Researcher: A histidine stands out among the hydrophobic helical residues at this site on ClpS, the Clp protease adapter of Aliivibrio fischeri.

The target sequence is: MSKLYEWISPDSDVLEQEKTELRPPSMYKVVLNNDDYTPMEFVVEVLDKFFSMDLEKATQLMLTVHYEGKAVCGTFTAEVAETKVAQVNTYSRDNEHPLLCTMEQA

The starting nanobody is: QLQLVESGGGLVQAGGSMRLSCAASGTIEYYLVGWHRQAPGKQRELVAKILFDDIEYDDSVKGRFTISRDNTKNTVYLQMNSLKVEDTAVYYCAAERLWSGGLEYWGQGTQVTVSS

Structure prediction before any mutation:
């Protein structure tokens, strides 16, 4: 009687639990994209307000966007990244600027 | 439309100093501003550039030239010390606005001649 219980289900439950418990959360890059119309003074404001960038960091990001078309503002969990994207895009549209913030999996 | 006017060029002996000015017709605070030079028979080359506190120099002028700006006067300066005959060129000021599709504005140039 005790030998039959050893055959019923030991491996499947352990493997599912181990895979679930060991996966790190997915991380997302928050990306600022170039356009032809957003004033640079507004971009500097956005970087300070939503990403706590000082002028030195904001300058490097703006140069990267100028030469490469986009730059990563930071890497966050999905929920934080979604919040950052929404905050920047809403703030930009409320100020009538086309500045576009996006996210992509890291 | 931004207009740029260079001044301060002239003749100077080797080892001497000179300051160039680039006066803009409007605010330049948010422009990437550069000094370029073109010697006779050579291609124009970047000498120095400034955006806010971010400054970059060509290796040939590091330690001798200093770029700076005064936003209240809409003016960018190039202080040139320890001048060499090889620094002889027409010096141009250029300004490029980021987030603008790469629009750039150029001055007319000012001649710098370094004699031995």
């Amino acid at each position: 009687m005790s030998k039959l219980y050893e055959w019923i289900s030991p491996d499947s439950d352990v493997l599912e639990q181990e895979k679930t418990e060991l996966r790190p959360p997915s991380m997302y890059k928050v990306v600022l994209n170039n356009d032809d119309y957003t004033p640079m003074e507004f971009v500097v404001e956005v970087l300070d307000k939503f990403f706590s960038m000082d002028l030195e960091k904001a300058t490097q990001l703006m140069l990267t966007v100028h030469y490469e078309g986009k730059a990563v503002c930071g890497t966050f969990t999905a929920e934080v990244a979604e919040t950052k994207v929404a905050q920047v895009n809403t703030y930009s549209r409320d100020n009538e600027h086309p500045l576009l913030c996006t996210m992509e999996q890291a | 439309q931004l207009q740029l006017v260079e001044s301060g060029g002239g003749l100077v002996q080797a080892g001497g100093s000179m300051r160039l000015s680039c006066a803009a017709s409007g605010t330049i605070e948010y422009y990437l501003v550069g000094w370029h030079r073109q010697a006779p028979g050579k291609q124009r080359e970047l000498v120095a550039k400034i955006l806010f506190d971010d400054i970059e120099y060509d290796d040939s002028v590091k330690g001798r030239f200093t770029i700076s700006r005064d936003n209240t006067k809409n003016t960018v300066y190039l202080q040139m010390n320890s001048l060499k005959v090889e620094d002889t060129a027409v010096y141009y000021c250029a300004a490029e606005r980021l987030w603008s599709g790469g629009l750039e504005y150029w001055g007319q140039g000012t001649q710098v001649t370094v004699s031995s």

Modeller: Structures and binding outcomes here are all computed, with no experiment behind them. Numbering runs sequentially along each chain, not by an antibody scheme. That histidine is target His66, which the binder meets with CDR3.

Researcher: Can you tell me whether L32Y improves or worsens binding?

Modeller: It worsens predicted binding. Binder Leu32, in CDR1, only grazes target Leu63 and Tyr67, and with tyrosine no reliable complex emerges. The ring may be too bulky here.

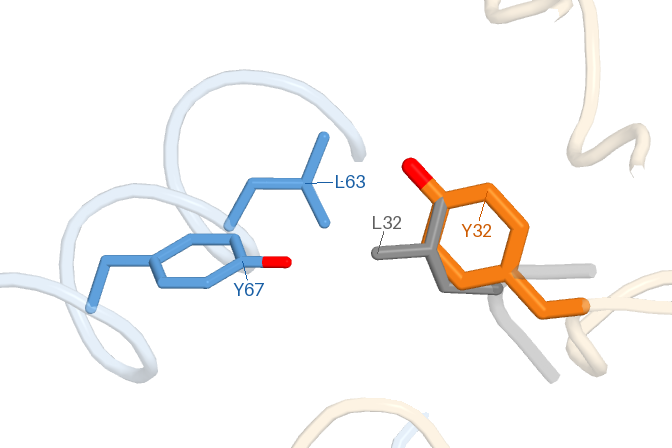
L32Y is shown with the old side chain gray, the new one orange, and target Leu63 and Tyr67 blue. Throughout, dashed lines are the polar contacts of just the one model drawn; the discussion ignores those that don't recur across predictions.

Researcher: True or false: L98K binds less tightly than the starting design.

Modeller: True, it is predicted to bind less tightly. Leu98 in CDR3 rests against target Met40, Met62 and His66, whereas the lysine variant cannot be placed with confidence. This largely nonpolar patch probably disfavors a charge.

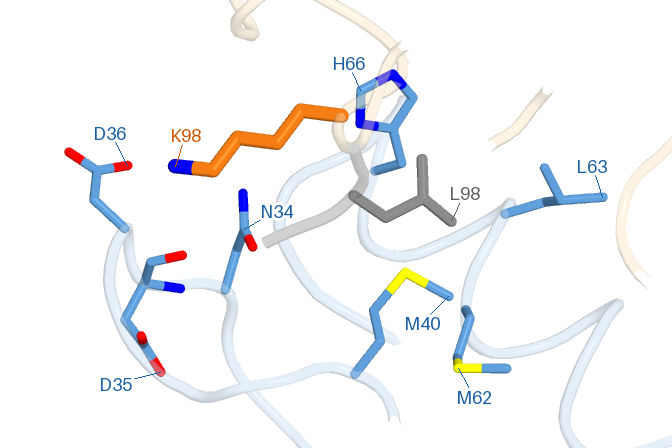
L98K is overlaid on the earlier pose near target Met40, Met62 and His66.

Researcher: Should S100G be considered a gain-of-binding variant?

Modeller: Yes, it gains predicted binding and becomes the working design. Ser100 in CDR3 brushes target Asp35 and Asp36, while glycine forms a backbone-to-backbone hydrogen bond with Asp35, perhaps through its flexibility. Binder Arg97 trades its salt bridge with target Glu41 for a bond to the Thr38 backbone, and binder Trp99 loses its bond to target Asn34.

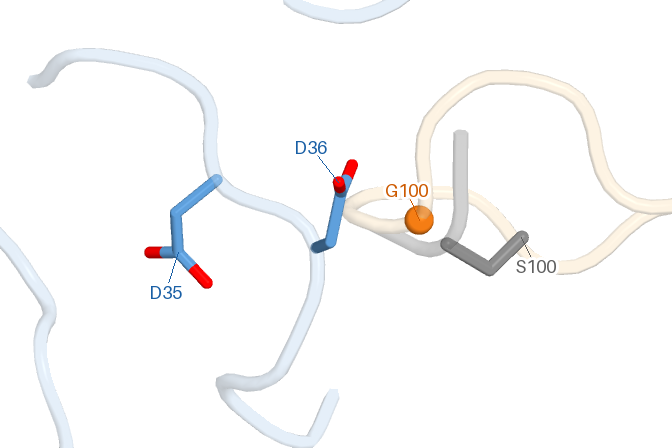
S100G is shown beside target Asp35 and Asp36.

Researcher: Is binding better after W99N, or not?

Modeller: Not. It is predicted to be far worse. Trp99 in CDR3 fills a target pocket that includes Leu32, Val43, Met62, Val65 and Leu99, and hydrogen-bonds to Asp35 and the Asn33 backbone. Asparagine gives no dependable pose, and is probably too small and polar for that lining.

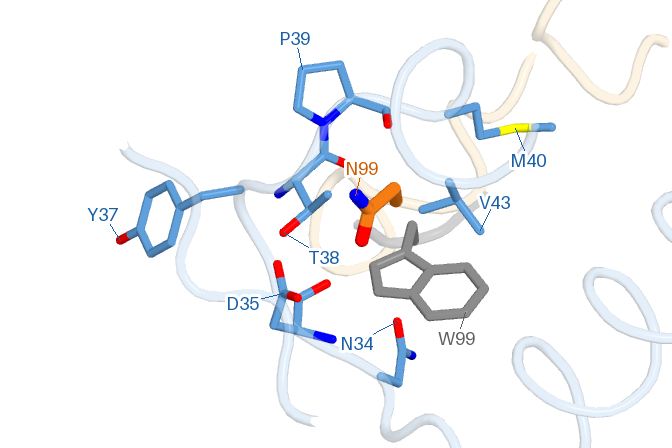
W99N is overlaid on the earlier pose near target Asn34, Asp35 and Val43.

Researcher: With R97G, is binding tightened or loosened?

Modeller: Seemingly neither, as modelled, so the working design keeps Arg97. This CDR3 arginine bonds to the target backbone at Tyr37 and Thr38, while glycine merely skims target Met40 and His66. Binder Asp54 and Glu96 also lose contacts, but new ones from CDR1 to target Glu41 and Leu55 may compensate.

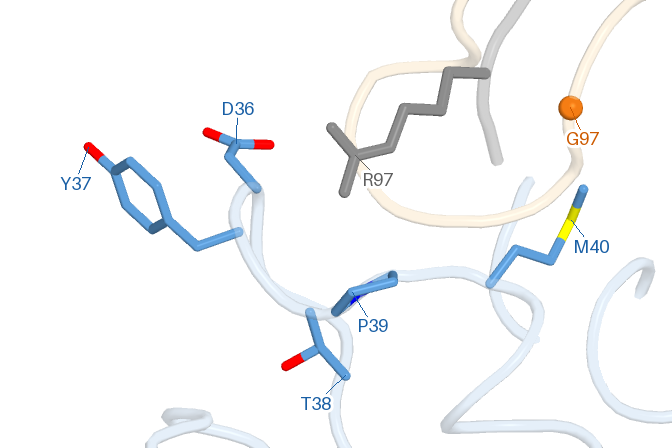
R97G is shown with target Tyr37, Thr38 and Met40.

Researcher: Which better describes W99Y: a stronger binder than the working design, or a weaker one?

Modeller: A far weaker one, by prediction. Tryptophan's pocket contacts give way to an uncertain placement. Tyrosine is still aromatic, but its hydroxyl may be costly to bury among hydrophobic side chains.

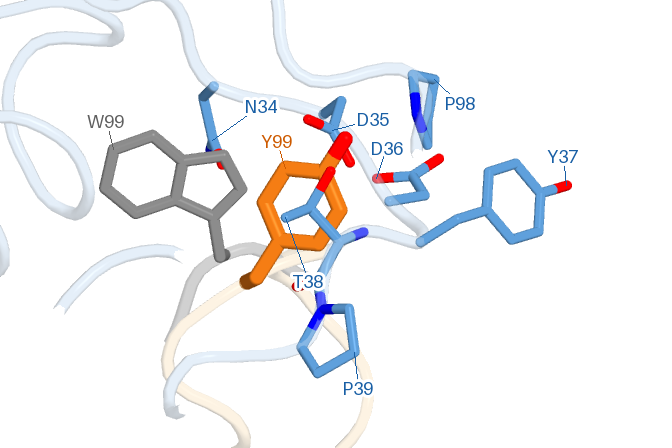
W99Y is overlaid on the earlier pose near target Asn34, Asp35 and Thr38.

Researcher: Does W99F improve or worsen binding?

Modeller: It greatly improves predicted binding and joins the working design. Phenylalanine gives up tryptophan's hydrogen bonds but still contacts target Asn34, Val43, Met62, Val65 and Leu99. Binder Arg97 returns to target Glu41, and binder Gly100 bonds to the target's Thr38 backbone. A compact, nonpolar ring seems to fit best, perhaps letting its neighbors settle.

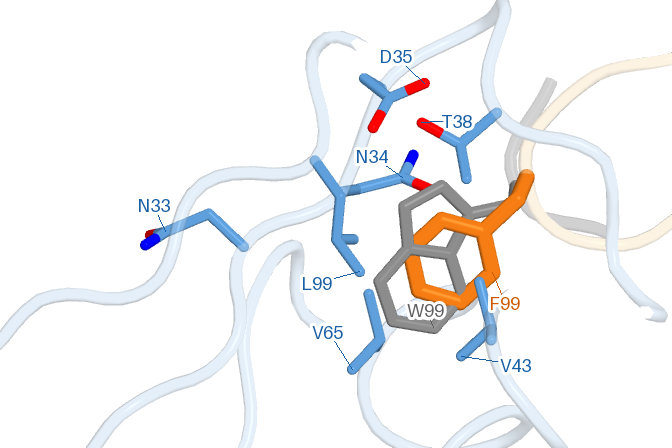
W99F is shown among target Asn34, Val43, Val65 and Leu99.

Researcher: True or false: R97Y binds less tightly than the working design.

Modeller: True, far less tightly in the prediction. The replacement removes the salt bridge to target Glu41, and no convincing complex remains. A neutral ring cannot supply that charge pairing, which may matter more now that the binder carries Phe99.

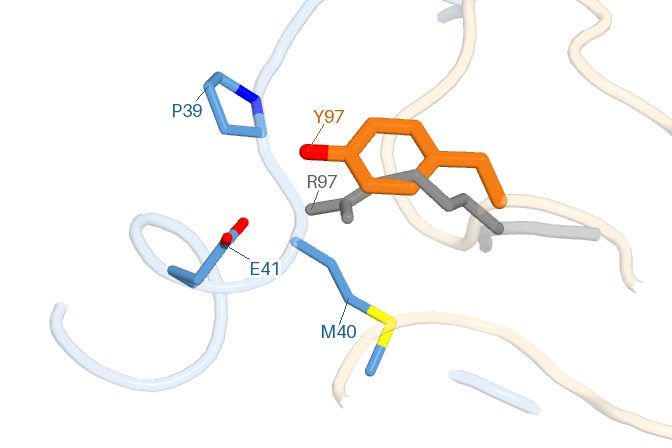
R97Y is overlaid on the earlier pose near target Pro39, Met40 and Glu41.

Researcher: Does R97K count as a gain-of-binding variant?

Modeller: No, it loses heavily in predicted binding. Lysine keeps the charge that pairs with target Glu41, yet the pose becomes unreliable. Arginine's reach and broad hydrogen-bonding tip may be needed in this design, although glycine is tolerated alongside binder Trp99.

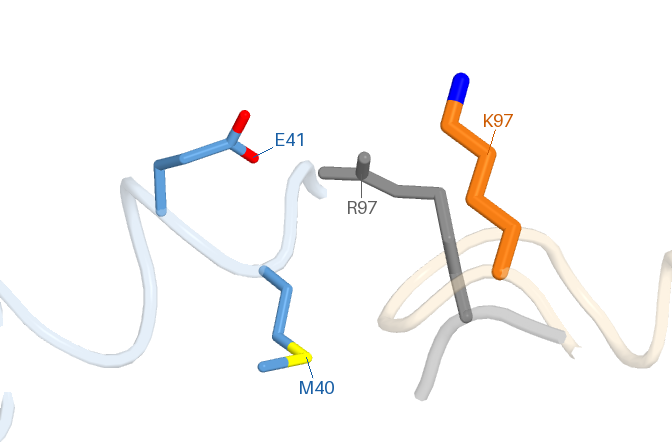
R97K is overlaid on the earlier pose near target Met40 and Glu41.

Researcher: Is binding better after G100R, or not?

Modeller: Not; it is computed to be much worse. Binder Gly100 bonds backbone to backbone with target Thr38, whereas arginine leaves the docking unresolved. Such a close approach probably offers little room for a side chain.

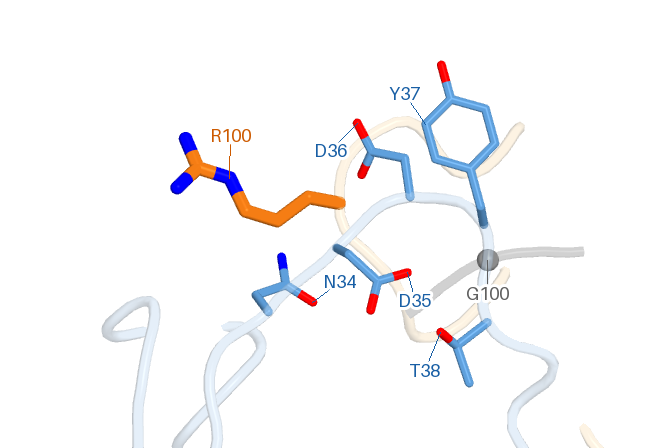
G100R is overlaid on the earlier pose near target Asp35, Asp36 and Thr38.

Researcher: With G101N, is binding tightened or loosened?

Modeller: Greatly loosened, by the look of the prediction. Gly101 in CDR3 scarcely reaches target Asp36, while asparagine adds packing and a backbone hydrogen bond there. However, binder Leu51 and Phe52 leave target Met40, and the Arg97 salt bridge breaks. Those losses seem to outweigh the new contacts.

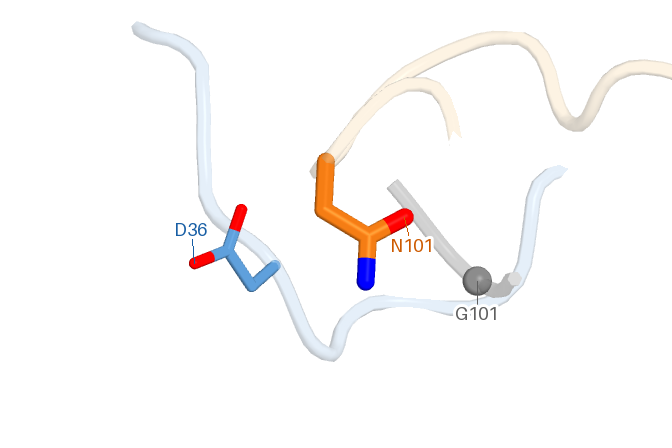
G101N is shown by target Asp36, with the old binder laid onto the new pose.

Researcher: Is L98Q a stronger binder than the working design, or a weaker one?

Modeller: A much weaker one, as modelled. Leucine covers target Met40, Met62, Leu63 and His66, but glutamine lies against Asp36 and Tyr37 instead. Binder Tyr30 and Phe52 also lose target Met40. Together with the lysine trial, this suggests the position needs a hydrophobic side chain.

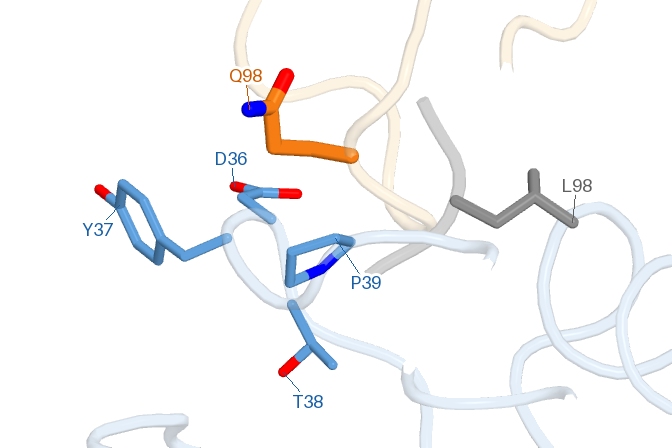
L98Q is shown by target Asp36 and Tyr37, with the old binder laid onto the new pose.

Researcher: Can you tell me whether E96H improves or worsens binding?

Modeller: It sharply worsens predicted binding. Glu96 in CDR3 hydrogen-bonds to target His66, and histidine yields no trustworthy arrangement. Its ring probably cannot reproduce the carboxylate's geometry as an acceptor.

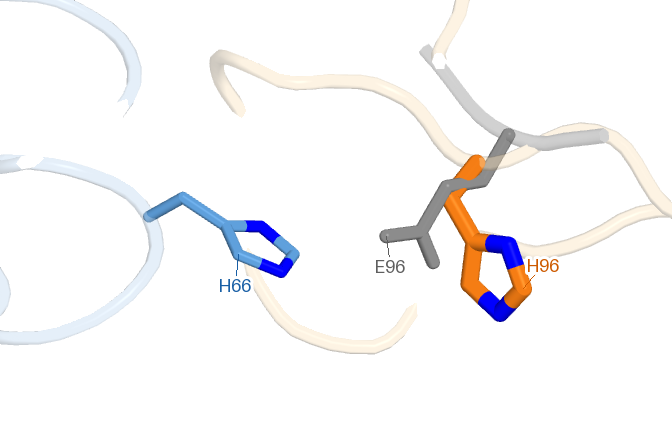
E96H is shown with target His66.

Researcher: True or false: E96T binds less tightly than the working design.

Modeller: True, by a wide predicted margin. Threonine makes only glancing contact with target His66, and is apparently too short to keep the hydrogen bond. Packing also shifts, with binder Tyr31 and Arg97 replacing Leu51 and Phe52 against target Met40.

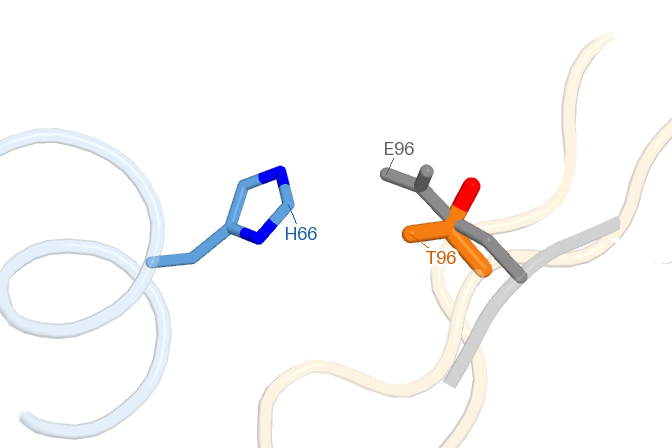
E96T is shown with target His66.

Researcher: Should F99T be considered a gain-of-binding variant?

Modeller: No, a large loss is predicted. Phenylalanine sits against target Val43, Met62, Val65 and Leu99, while the threonine variant has no credible placement. Like asparagine, it probably leaves the pocket underfilled.

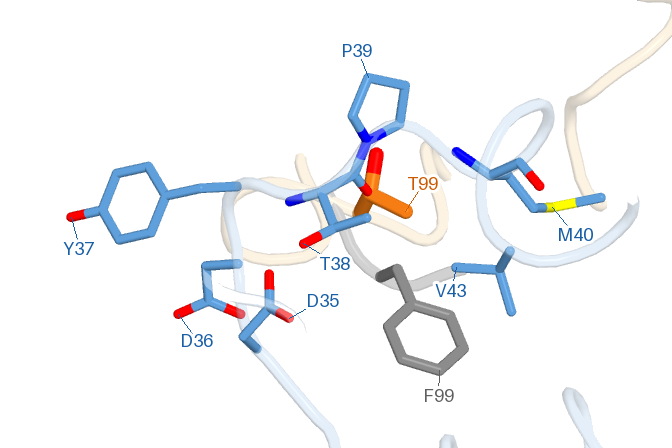
F99T is overlaid on the earlier pose near target Asp35, Thr38 and Val43.

Researcher: Is binding better after K49F, or not?

Modeller: Not. It is expected to be worse. Lys49 in CDR2 hydrogen-bonds to target Tyr67, whereas phenylalanine leans on target Leu4 and Leu63. That packing apparently does not repay the lost polar contact.

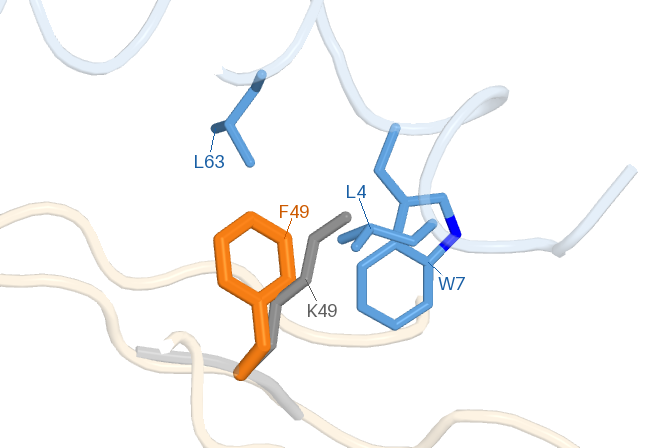
K49F is shown by target Leu4, Trp7 and Leu63, with the old binder laid onto the new pose.

Researcher: With D54V, is binding tightened or loosened?

Modeller: Tightened, according to the prediction, so valine is kept. Asp54 in CDR2 contacts target Thr59 and Leu63 and hydrogen-bonds to Gln60, while valine nestles against Glu56 and Thr59. Binder Leu32 takes over from Leu51 at target Leu63, and binder Gly100 loses its bond to target Thr38. Removing a negative charge near target Glu56 may explain the gain.

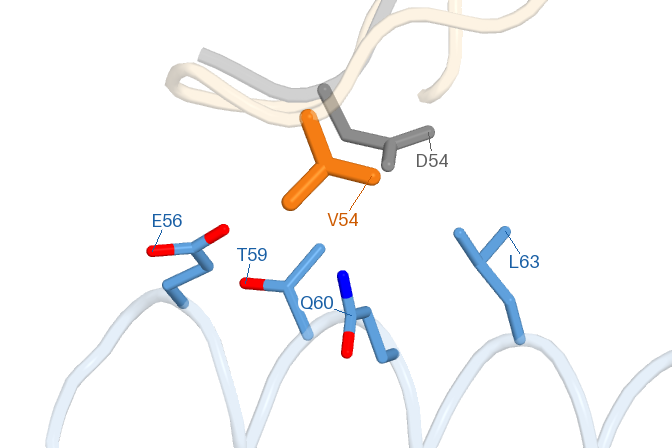
D54V is shown with target Glu56, Thr59, Gln60 and Leu63.

Researcher: Which design ranks highest overall?

Modeller: S100G/W99F/D54V, which has a confidently modelled interface and far better predicted binding than the start.

Its sequence is: QLQLVESGGGLVQAGGSMRLSCAASGTIEYYLVGWHRQAPGKQRELVAKILFDVIEYDDSVKGRFTISRDNTKNTVYLQMNSLKVEDTAVYYCAAERLFGGGLEYWGQGTQVTVSS

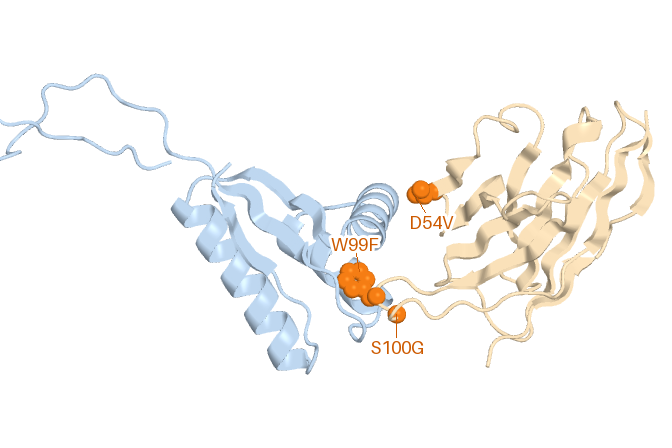
The final complex shows the target in pale blue, the binder in pale orange, and the changed side chains as orange spheres.

Researcher: What does this target want from a binder?

Modeller: The predictions favor a hydrophobic center, with binder Phe99 in the pocket and Leu98 across target Met40, Met62 and His66. Binder Tyr30, Leu51 and Phe52 also cover Met40, though no trial varies them. Around that center, they favor binder Glu96, Arg97 and Lys49 paired with target His66, Glu41 and Tyr67 respectively, glycines at binder positions 100 and 101, and valine over aspartate at 54.

On the binder, they argue against polar side chains at 98 or 99, tyrosine at 32, added bulk at the two glycines, and exchanging those polar partners, even arginine for lysine.